Student: The target is a UspA domain-containing protein, with this sequence: MATLLYPTRGGDTTYRNQDRACDLAKELGADILLLYVGNVHFLDHIAGPVHVEVLQKELDEMAEFLLAVAEERVQKSGVKAKRLIKHGGFREALKETIQEFGVSAVVLGRPAHDTALTTIEYISNIAKSIPAELNIESFVVHEGQIVEHYQPSTTENTE

The starting minibinder is: DESDPARKLEVKFQLFLRAVGRNSRDPKSIEEYKAEVLEALEQTEFTTEEGKKFKDFILDILLQFE

A model of the two together, with the target as the first chain:
């Protein structure tokens, strides 16, 4: 059984893209792994370690709640789902998860506009790099539509 | 840096996150917590790159809740 990785924050605004990821999972015969990446290291310069730890705890509790609701929605659509929370950098968390869980495809949501954590260009660049580095396909979704799709090139040391 | 304004904003954001992520007998609604975070954002000046990222991070989270 294949596994499709869908990084998400959860919440109603993510569900159009999540539903498209569910459609892809059905097409690929895949389960969905919902991943939330908690990345607060940029706060080390604003708040002391105690403040960062408190904020991280509250974010984790929110993320667990939102992912549980998202997971239930995926399962009601007829797709098996699991959820995972990781801390640290987004790119590193994706790569680690892809390798650890034998992920066969990644679906990335495109932001409506650039944010401190995620830019349109950053998401596109990650999507482009995944097939070459990890030999799986990647998709970018926006407003419930696939807007980018990248596949592994055939690795031929051809004759 | 602006430790006092950023700390006040941090506290408001923590209360919002707590309201979303936990069962609570809090009489204040999620929308009221969100409004307080937005007000604190408007009253905080962000002069460092890290501060601007914190602002964008908060706004990104709040977009999940109408």
């Amino acid at each position: 059984m294949a596994t499709l990785l869908y990084p998400t924050r959860g919440g109603d605004t993510t569900y159009r893209n999540q539903d498209r990821a569910c459609d892809l999972a059905k097409e690929l015969g895949a389960d969905i792994l919902l991943l939330y990446v908690g990345n607060v290291h940029f706060l080390d310069h604003i708040a002391g370690p105690v403040h960062v730890e408190v904020l991280q705890k509250e974010l984790d509790e929110m993320a667990e709640f939102l992912l549980a609701v998202a997971e239930e929605r995926v399962q009601k659509s007829g797709v098996k789902a699991k959820r995972l929370i990781k801390h640290g950098g987004f790119r590193e968390a994706l790569k680690e998860t892809i390798q650890e869980f034998g992920v066969s495809a990644v679906v990335l949501g495109r932001p409506a506009h650039d944010t401190a954590l995620t830019t349109i260009e950053y998401i596109s660049n990650i999507a482009k790099s995944i097939p070459a580095e990890l030999n799986i396909e990647s998709f970018v979704v926006h407003e419930g539509q696939i807007v980018e799709h990248y596949q592994p090139s055939t690795t031929e040391n051809t004759e | 840096d602006e430790s006092d304004p950023a700390r006040k904003l941090e506290v408001k954001f923590q209360l919002f996150l707590r309201a979303v992520g936990r069962n609570s007998r809090d009489p204040k609604s999620i929308e009221e917590y969100k409004a307080e975070v937005l007000e604190a954002l408007e009253q905080t000046e962000f002069t460092t790159e890290e501060g601007k990222k914190f602002k964008d991070f908060i706004l990104d989270i709040l977009l999940q809740f109408e």

How does it sit on the target?

Tutor: The structures and binding effects here, however plausible, are computed rather than measured. On binder helix 1, Phe13, Leu17 and Val20 cover target Leu55, Leu59 and Met62, while Glu10 hydrogen-bonds to target His51 and Arg18 pairs with target Glu58. On binder helix 3, Phe54 and Phe57 meet a hydrophobic patch around target Phe42, and Asp60 forms a salt bridge with target Arg9. Each candidate is compared with its parent, the best design so far.

Student: The first candidate changes binder Phe13 to Tyr and Phe65 to Glu. Phe13 touches target Leu55; Phe65, in a loop, touches target Met62 and Leu66. Explain what this does to binding.

Tutor: It greatly impairs predicted binding, so the parent stays. No reliable pose emerges. Adding a hydroxyl and a charge beside hydrophobic residues may be costly, since burial strips their water away.

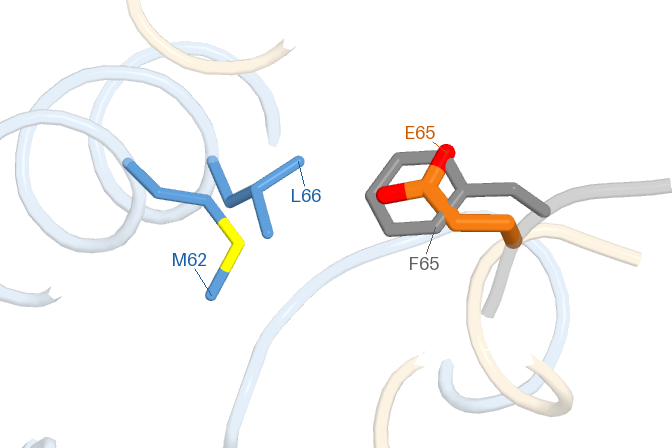
Phe65 to Glu, overlaid on the parent's pose, with the old side chain gray, the new one orange, and target Met62 and Leu66 blue. The close-ups each come from a single predicted structure, whose polar contacts are dashed; the text goes by what most predictions agree on, which may be fewer bonds.

Student: Binder loop residue Arg22 grazes target Glu58 and Glu61, while Phe54 nestles among target Phe42, Leu43, Ile46 and Leu55. With Arg22 to Leu and Phe54 to Trp, is binding tighter?

Tutor: No, predicted binding is weaker, and neither edit is kept. The binder's placement is uncertain. Tryptophan may fit poorly in a site that suits phenylalanine, though the loop edit could contribute.

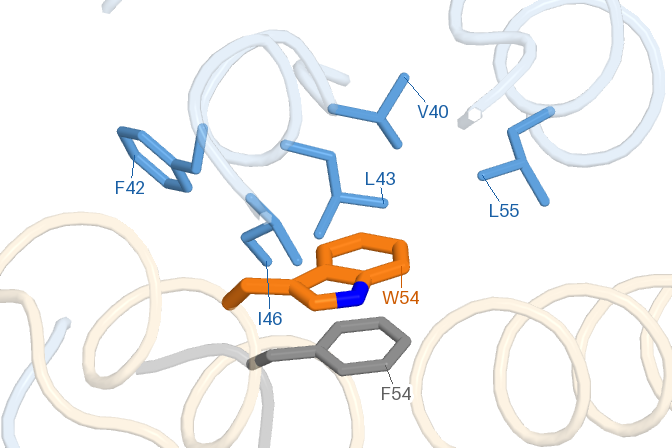
Phe54 to Trp among target Val40, Phe42, Leu43, Ile46 and Leu55.

Student: Where does Phe13 to Leu with Gln64 to Glu land relative to the parent? Phe13 leans on target Leu55, and Gln64, in helix 3, on target Arg9.

Tutor: Below it in the predictions, so both are dropped. There is no trustworthy pose to inspect. Leucine might cover target Leu55 less well than a ring does, but the glutamate's effect cannot be separated.

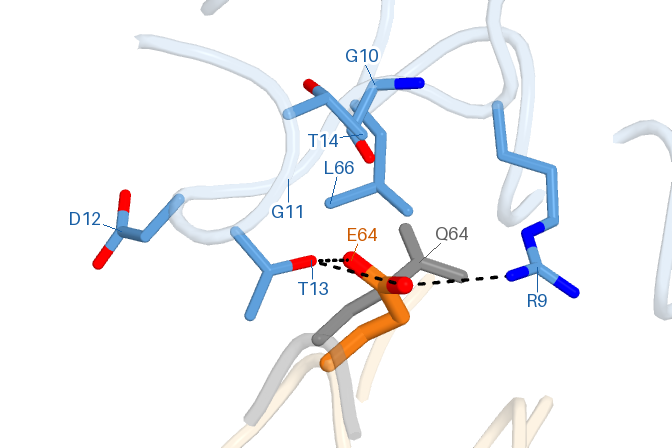
Gln64 to Glu near target Arg9, Gly10, Asp12 and Thr13.

Student: Gly21 in binder helix 1 only brushes target Glu61, Met62 and Phe65, and Gln64 rests against target Arg9. Gly21 to Arg with Gln64 to Asn: good idea or bad?

Tutor: Good idea: predicted affinity rises, and this becomes the parent. Arg21 forms salt bridges with target Glu58 and Glu61 and lies against target Phe65. Asn64 hydrogen-bonds to the backbone of target Gly10 and, through its own backbone, to target Thr13. Binder Asp60 gains a hydrogen bond to target Thr115. A positive charge reaching an acidic patch plausibly helps, but so might the new hydrogen bonds.

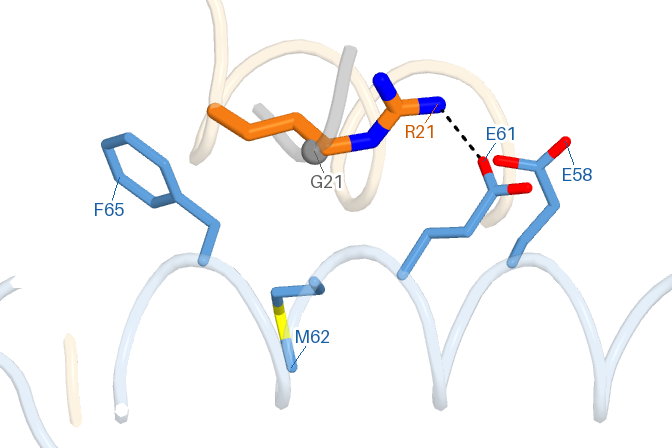
Gly21 to Arg beside target Glu58, Glu61, Met62 and Phe65.

Student: What's the verdict on Val20 to Phe with Phe54 to Ile? In this parent, Val20 contacts target Met62 and Leu66, and Phe54 contacts target Leu43 and Leu55.

Tutor: Unfavorable: weaker modelled binding, so the parent stands. Phe20 keeps valine's partners, while Ile54 meets target Leu43 and Ile46 but misses Leu55. Among other shifts, binder Glu10 loses its hydrogen bond to the backbone of target His51. The altered shapes may seat the helices less well.

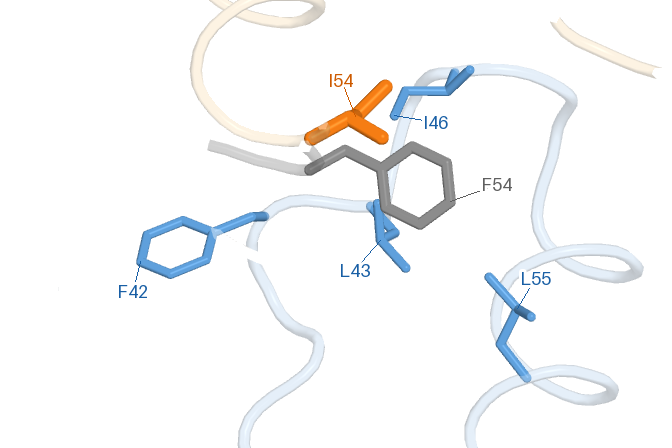
Phe54 to Ile with target Phe42, Leu43, Ile46 and Leu55.

Student: I wonder whether Phe54 to Leu with Asp60 to Gly makes a weaker binder. Phe54 touches target Leu43 and Leu55; Asp60 bonds with target Arg9 and Thr115 and touches Leu117.

Tutor: Yes, a far weaker one by prediction, with no dependable pose, and it is discarded. Glycine removes the carboxylate and tends to loosen helices, while leucine offers less surface than phenylalanine. Either could matter.

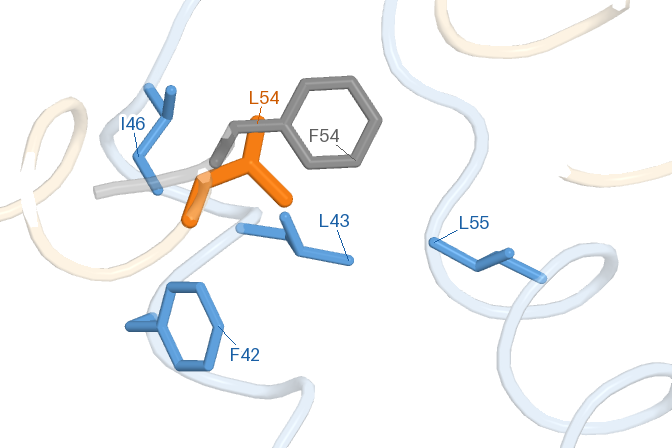
Phe54 to Leu amid target Phe42, Leu43, Ile46 and Leu55.

Student: Binder Arg18 pairs with target Glu58, and binder Asp60 with target Arg9. Explain what Arg18 to Ala with Asp60 to Ser does.

Tutor: It severely impairs computed binding, and the parent remains. No convincing arrangement is found. Both charges disappear together, which probably removes polar anchoring from both contacting helices.

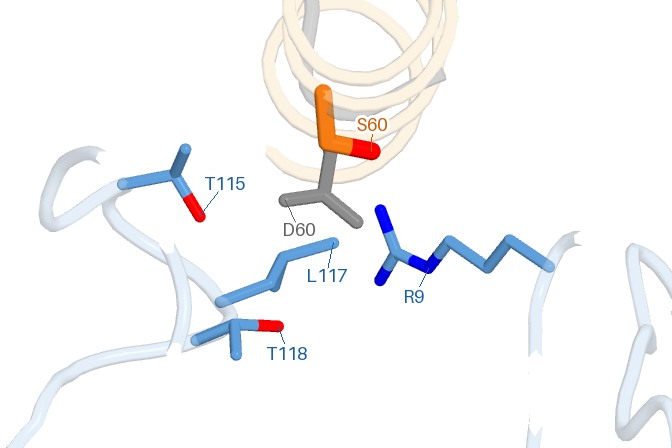
Asp60 to Ser, overlaid on the parent's pose, near target Arg9, Thr115, Leu117 and Thr118.

Student: Gln14 in binder helix 1 touches target Glu58; Ile30 in helix 2 has no lasting target contact. Does Gln14 to Ile with Ile30 to Pro bind more tightly than the parent?

Tutor: Yes, it is predicted to, and both edits carry forward. Ile14 still touches target Glu58, and Pro30 stays off the interface. Binder Asp60 gains a hydrogen bond to target Thr118, and binder Leu63 reaches target Thr115, though some hydrophobic contacts elsewhere lapse. The binder may settle differently, but contacts at the edited positions don't explain the gain.

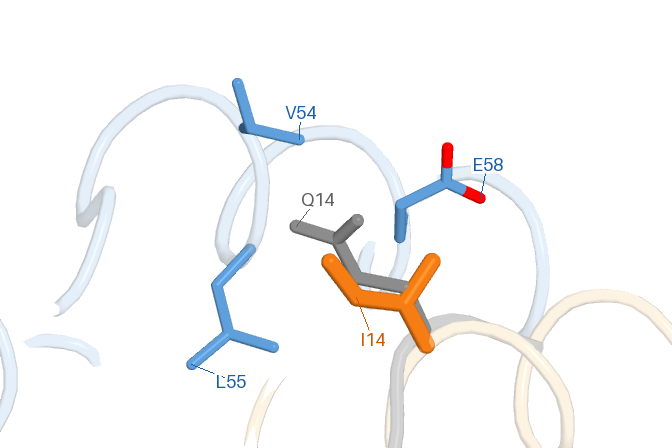
Gln14 to Ile beside target Val54, Leu55 and Glu58.

Student: In binder helix 1, Ala6 touches target Pro49, and Leu17 touches target Glu58, Leu59 and Met62. Where does Ala6 to Ile with Leu17 to Met land?

Tutor: Above the parent in predicted binding, so it takes over. Both residues keep their partners, and binder Ile14 and Phe54 pick up contact with target Leu55. Larger isoleucine and flexible methionine may fit these surfaces more closely, though neither can be credited alone.

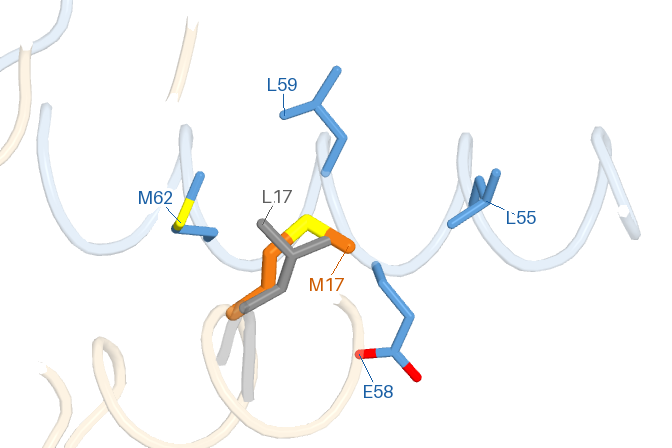
Leu17 to Met against target Leu55, Glu58, Leu59 and Met62.

Student: Binder Glu10 hydrogen-bonds to the side chain and backbone of target His51, and both it and Phe13 touch target Leu55. Glu10 to Asp with Phe13 to Tyr: good idea or bad?

Tutor: Bad idea; expected binding drops sharply, the pose is unresolved, and the parent is retained. Aspartate may be too short to reach target His51. Tyr13 also appears in an earlier steep drop, but again with another edit.

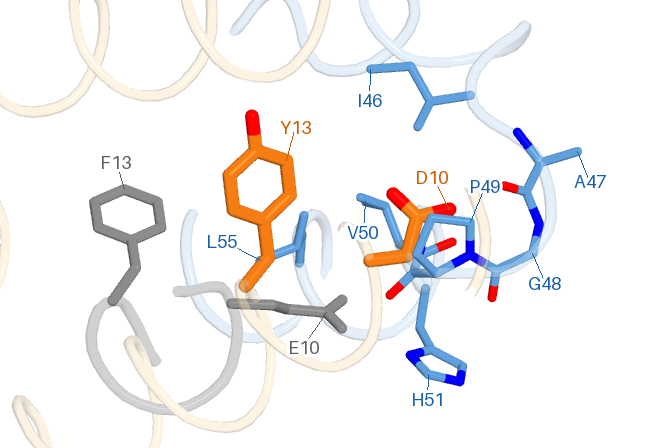
Glu10 to Asp and Phe13 to Tyr, overlaid on the parent's pose, near target Val50, His51 and Leu55.

Student: What's the verdict on Ser3 to Asp with Ile58 to Val? Ser3, in helix 1, touches target Pro49; Ile58, in helix 3, has no regular target partner.

Tutor: Indifferent: no real predicted change, so the parent stays. Neither new residue holds a target contact, suggesting that serine's touch contributes little.

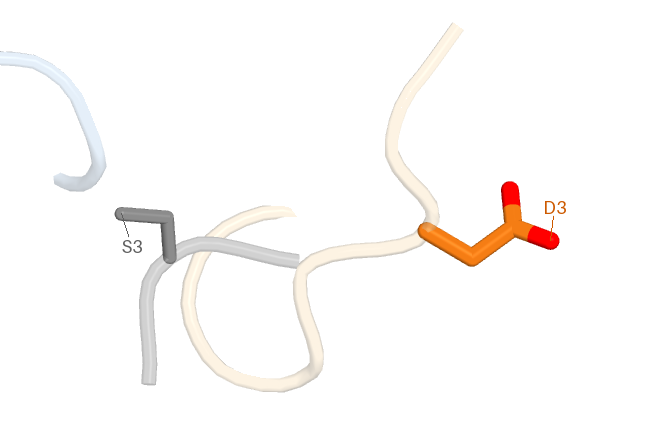
Ser3 to Asp, with the parent overlaid on the new pose and no target residue near enough to draw.

Student: Might Asp4 to Glu with Glu50 to Gly make a weaker binder? Asp4, in helix 1, makes no persistent contact, and Glu50, in helix 3, lies against target Ile46.

Tutor: Not weaker, just about equivalent as modelled, and not adopted. Glu4 remains unengaged, and Gly50 only skims target Ile46, so the glutamate at 50 seems dispensable.

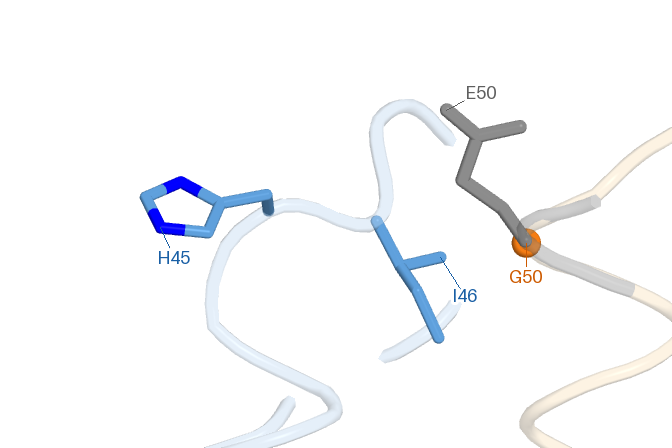
Glu50 to Gly near target His45 and Ile46.

Student: Explain what Glu50 to Pro with Lys53 to Ala does. These helix 3 residues touch target Ile46 and Phe42, respectively.

Tutor: It leaves predicted binding essentially unchanged, and the parent continues. Pro50 and Ala53 keep those partners, while binder Asp56 loses target Leu117. Apparently neither position needs its charge.

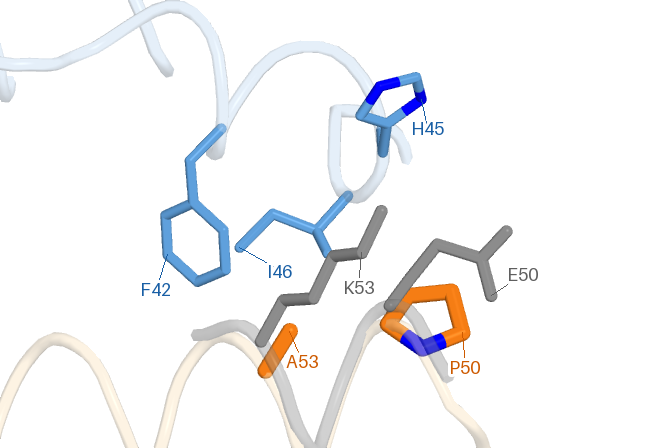
Glu50 to Pro and Lys53 to Ala beside target Phe42, His45 and Ile46.

Student: Binder Arg22 now has no stable target contact, while Phe57 meets target Phe42, Leu43 and Leu59. Does Arg22 to Ser with Phe57 to Ile bind more tightly?

Tutor: No, computed binding is much the same, so neither is kept. Ser22 stays clear, and Ile57 contacts target Val40 and Leu43. Position 57 seems able to manage with a hydrophobic side chain lacking a ring.

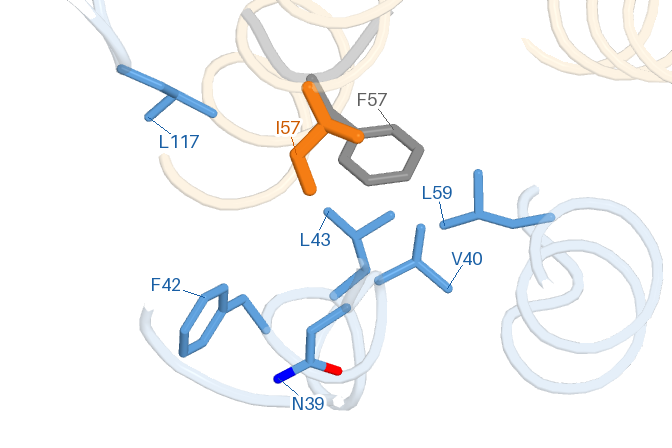
Phe57 to Ile among target Val40, Phe42, Leu43 and Leu59.

Student: Where does Val20 to Leu with Glu66 to Val land? Val20 contacts target Met62 and Leu66; Glu66, at the binder's tail, contacts target Thr13.

Tutor: On par in the predictions, leaving the parent in place. Leu20 keeps the same partners, and Val66 touches target Thr14. Binder Asp60 loses its salt bridge and backbone hydrogen bond to target Arg9, so that pairing may be dispensable or compensated here.

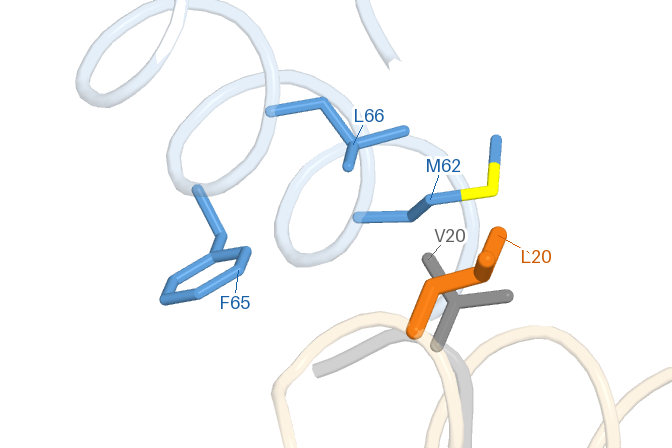
Val20 to Leu near target Met62, Phe65 and Leu66.

Student: Binder Arg18 forms a salt bridge with target Glu58; Arg21 forms one with target Glu61 and touches target Phe65. Arg18 to His with Arg21 to Asn: good idea or bad?

Tutor: Bad idea; predicted binding falls, and the arginines stay. His18 hydrogen-bonds to target Glu58 and Asn21 touches target Glu61, but both salt bridges vanish. This acidic patch probably prefers long, positive side chains.

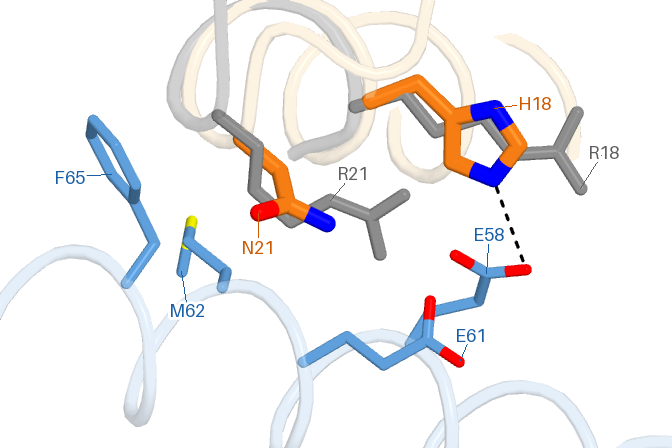
Arg18 to His and Arg21 to Asn facing target Glu58, Glu61, Met62 and Phe65.

Student: What's the verdict on Asp56 to Leu with Phe57 to Trp? In helix 3, Asp56 touches target Ala116 and Leu117, and Phe57 touches target Phe42, Leu43 and Leu59.

Tutor: Indifferent: no real change in expected binding, and the parent holds. Leu56 meets target Phe42 and Ala116. Trp57 hydrogen-bonds to the backbone of target Asn39 and contacts target Val40, Phe42, Leu43 and Leu55. However, binder Glu10 loses target Val50 and Phe13 loses target Leu55, so gains and losses may cancel.

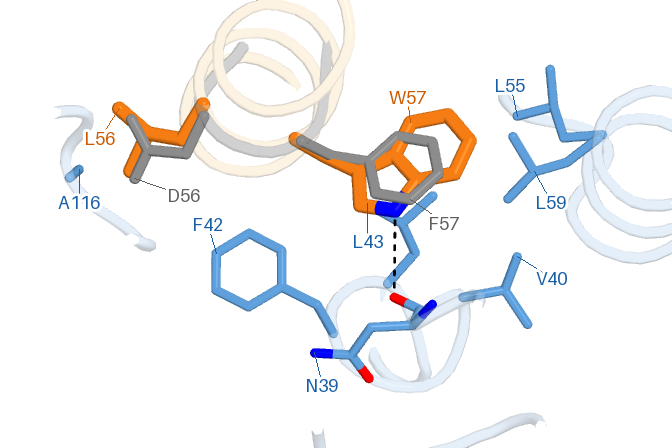
Asp56 to Leu and Phe57 to Trp near target Asn39, Phe42, Leu43 and Ala116.

Student: Which design is best overall?

Tutor: The one carrying Ala6 to Ile, Gln14 to Ile, Leu17 to Met, Gly21 to Arg, Ile30 to Pro and Gln64 to Asn. Its predicted binding is far better than the start's, with a confidently modelled interface. Its sequence is: DESDPIRKLEVKFILFMRAVRRNSRDPKSPEEYKAEVLEALEQTEFTTEEGKKFKDFILDILLNFE

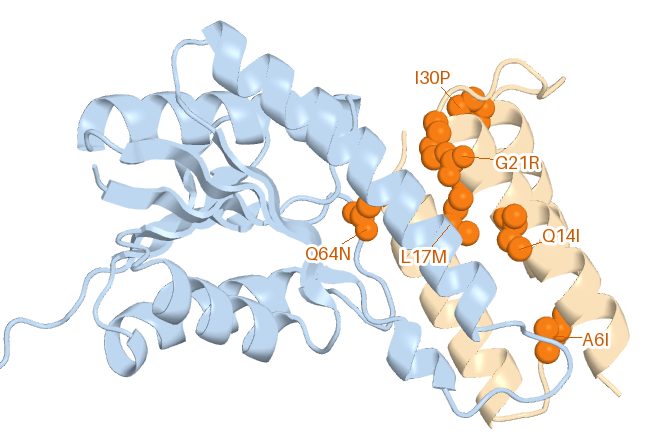
The whole final complex, with the target pale blue, the binder pale orange, and side chains that differ from the start as orange spheres.

Student: What does this target want from a binder?

Tutor: The predictions favor a hydrophobic core with polar anchors around it, though paired edits make each position's role an inference. On binder helix 1, that means Phe13, Ile14, Met17 and valine or leucine at 20 along target Leu55, Leu59, Met62 and Leu66, with Ile6 on target Pro49. Around them, Glu10 reaches target His51, and Arg18 and Arg21 pair with target Glu58 and Glu61.

On binder helix 3, they favor Phe54 against target Leu43, Ile46 and Leu55, a hydrophobic residue of adaptable size at 57, Asp60 beside target Arg9, Thr115 and Thr118, and Asn64 nearby. Binder positions 3, 4, 50, 53 and 56 appear tolerant. The predictions argue against replacing the binder's Phe13 or Phe54, shortening its Glu10 or Asp60, or stripping the positive charges that face the target's glutamates.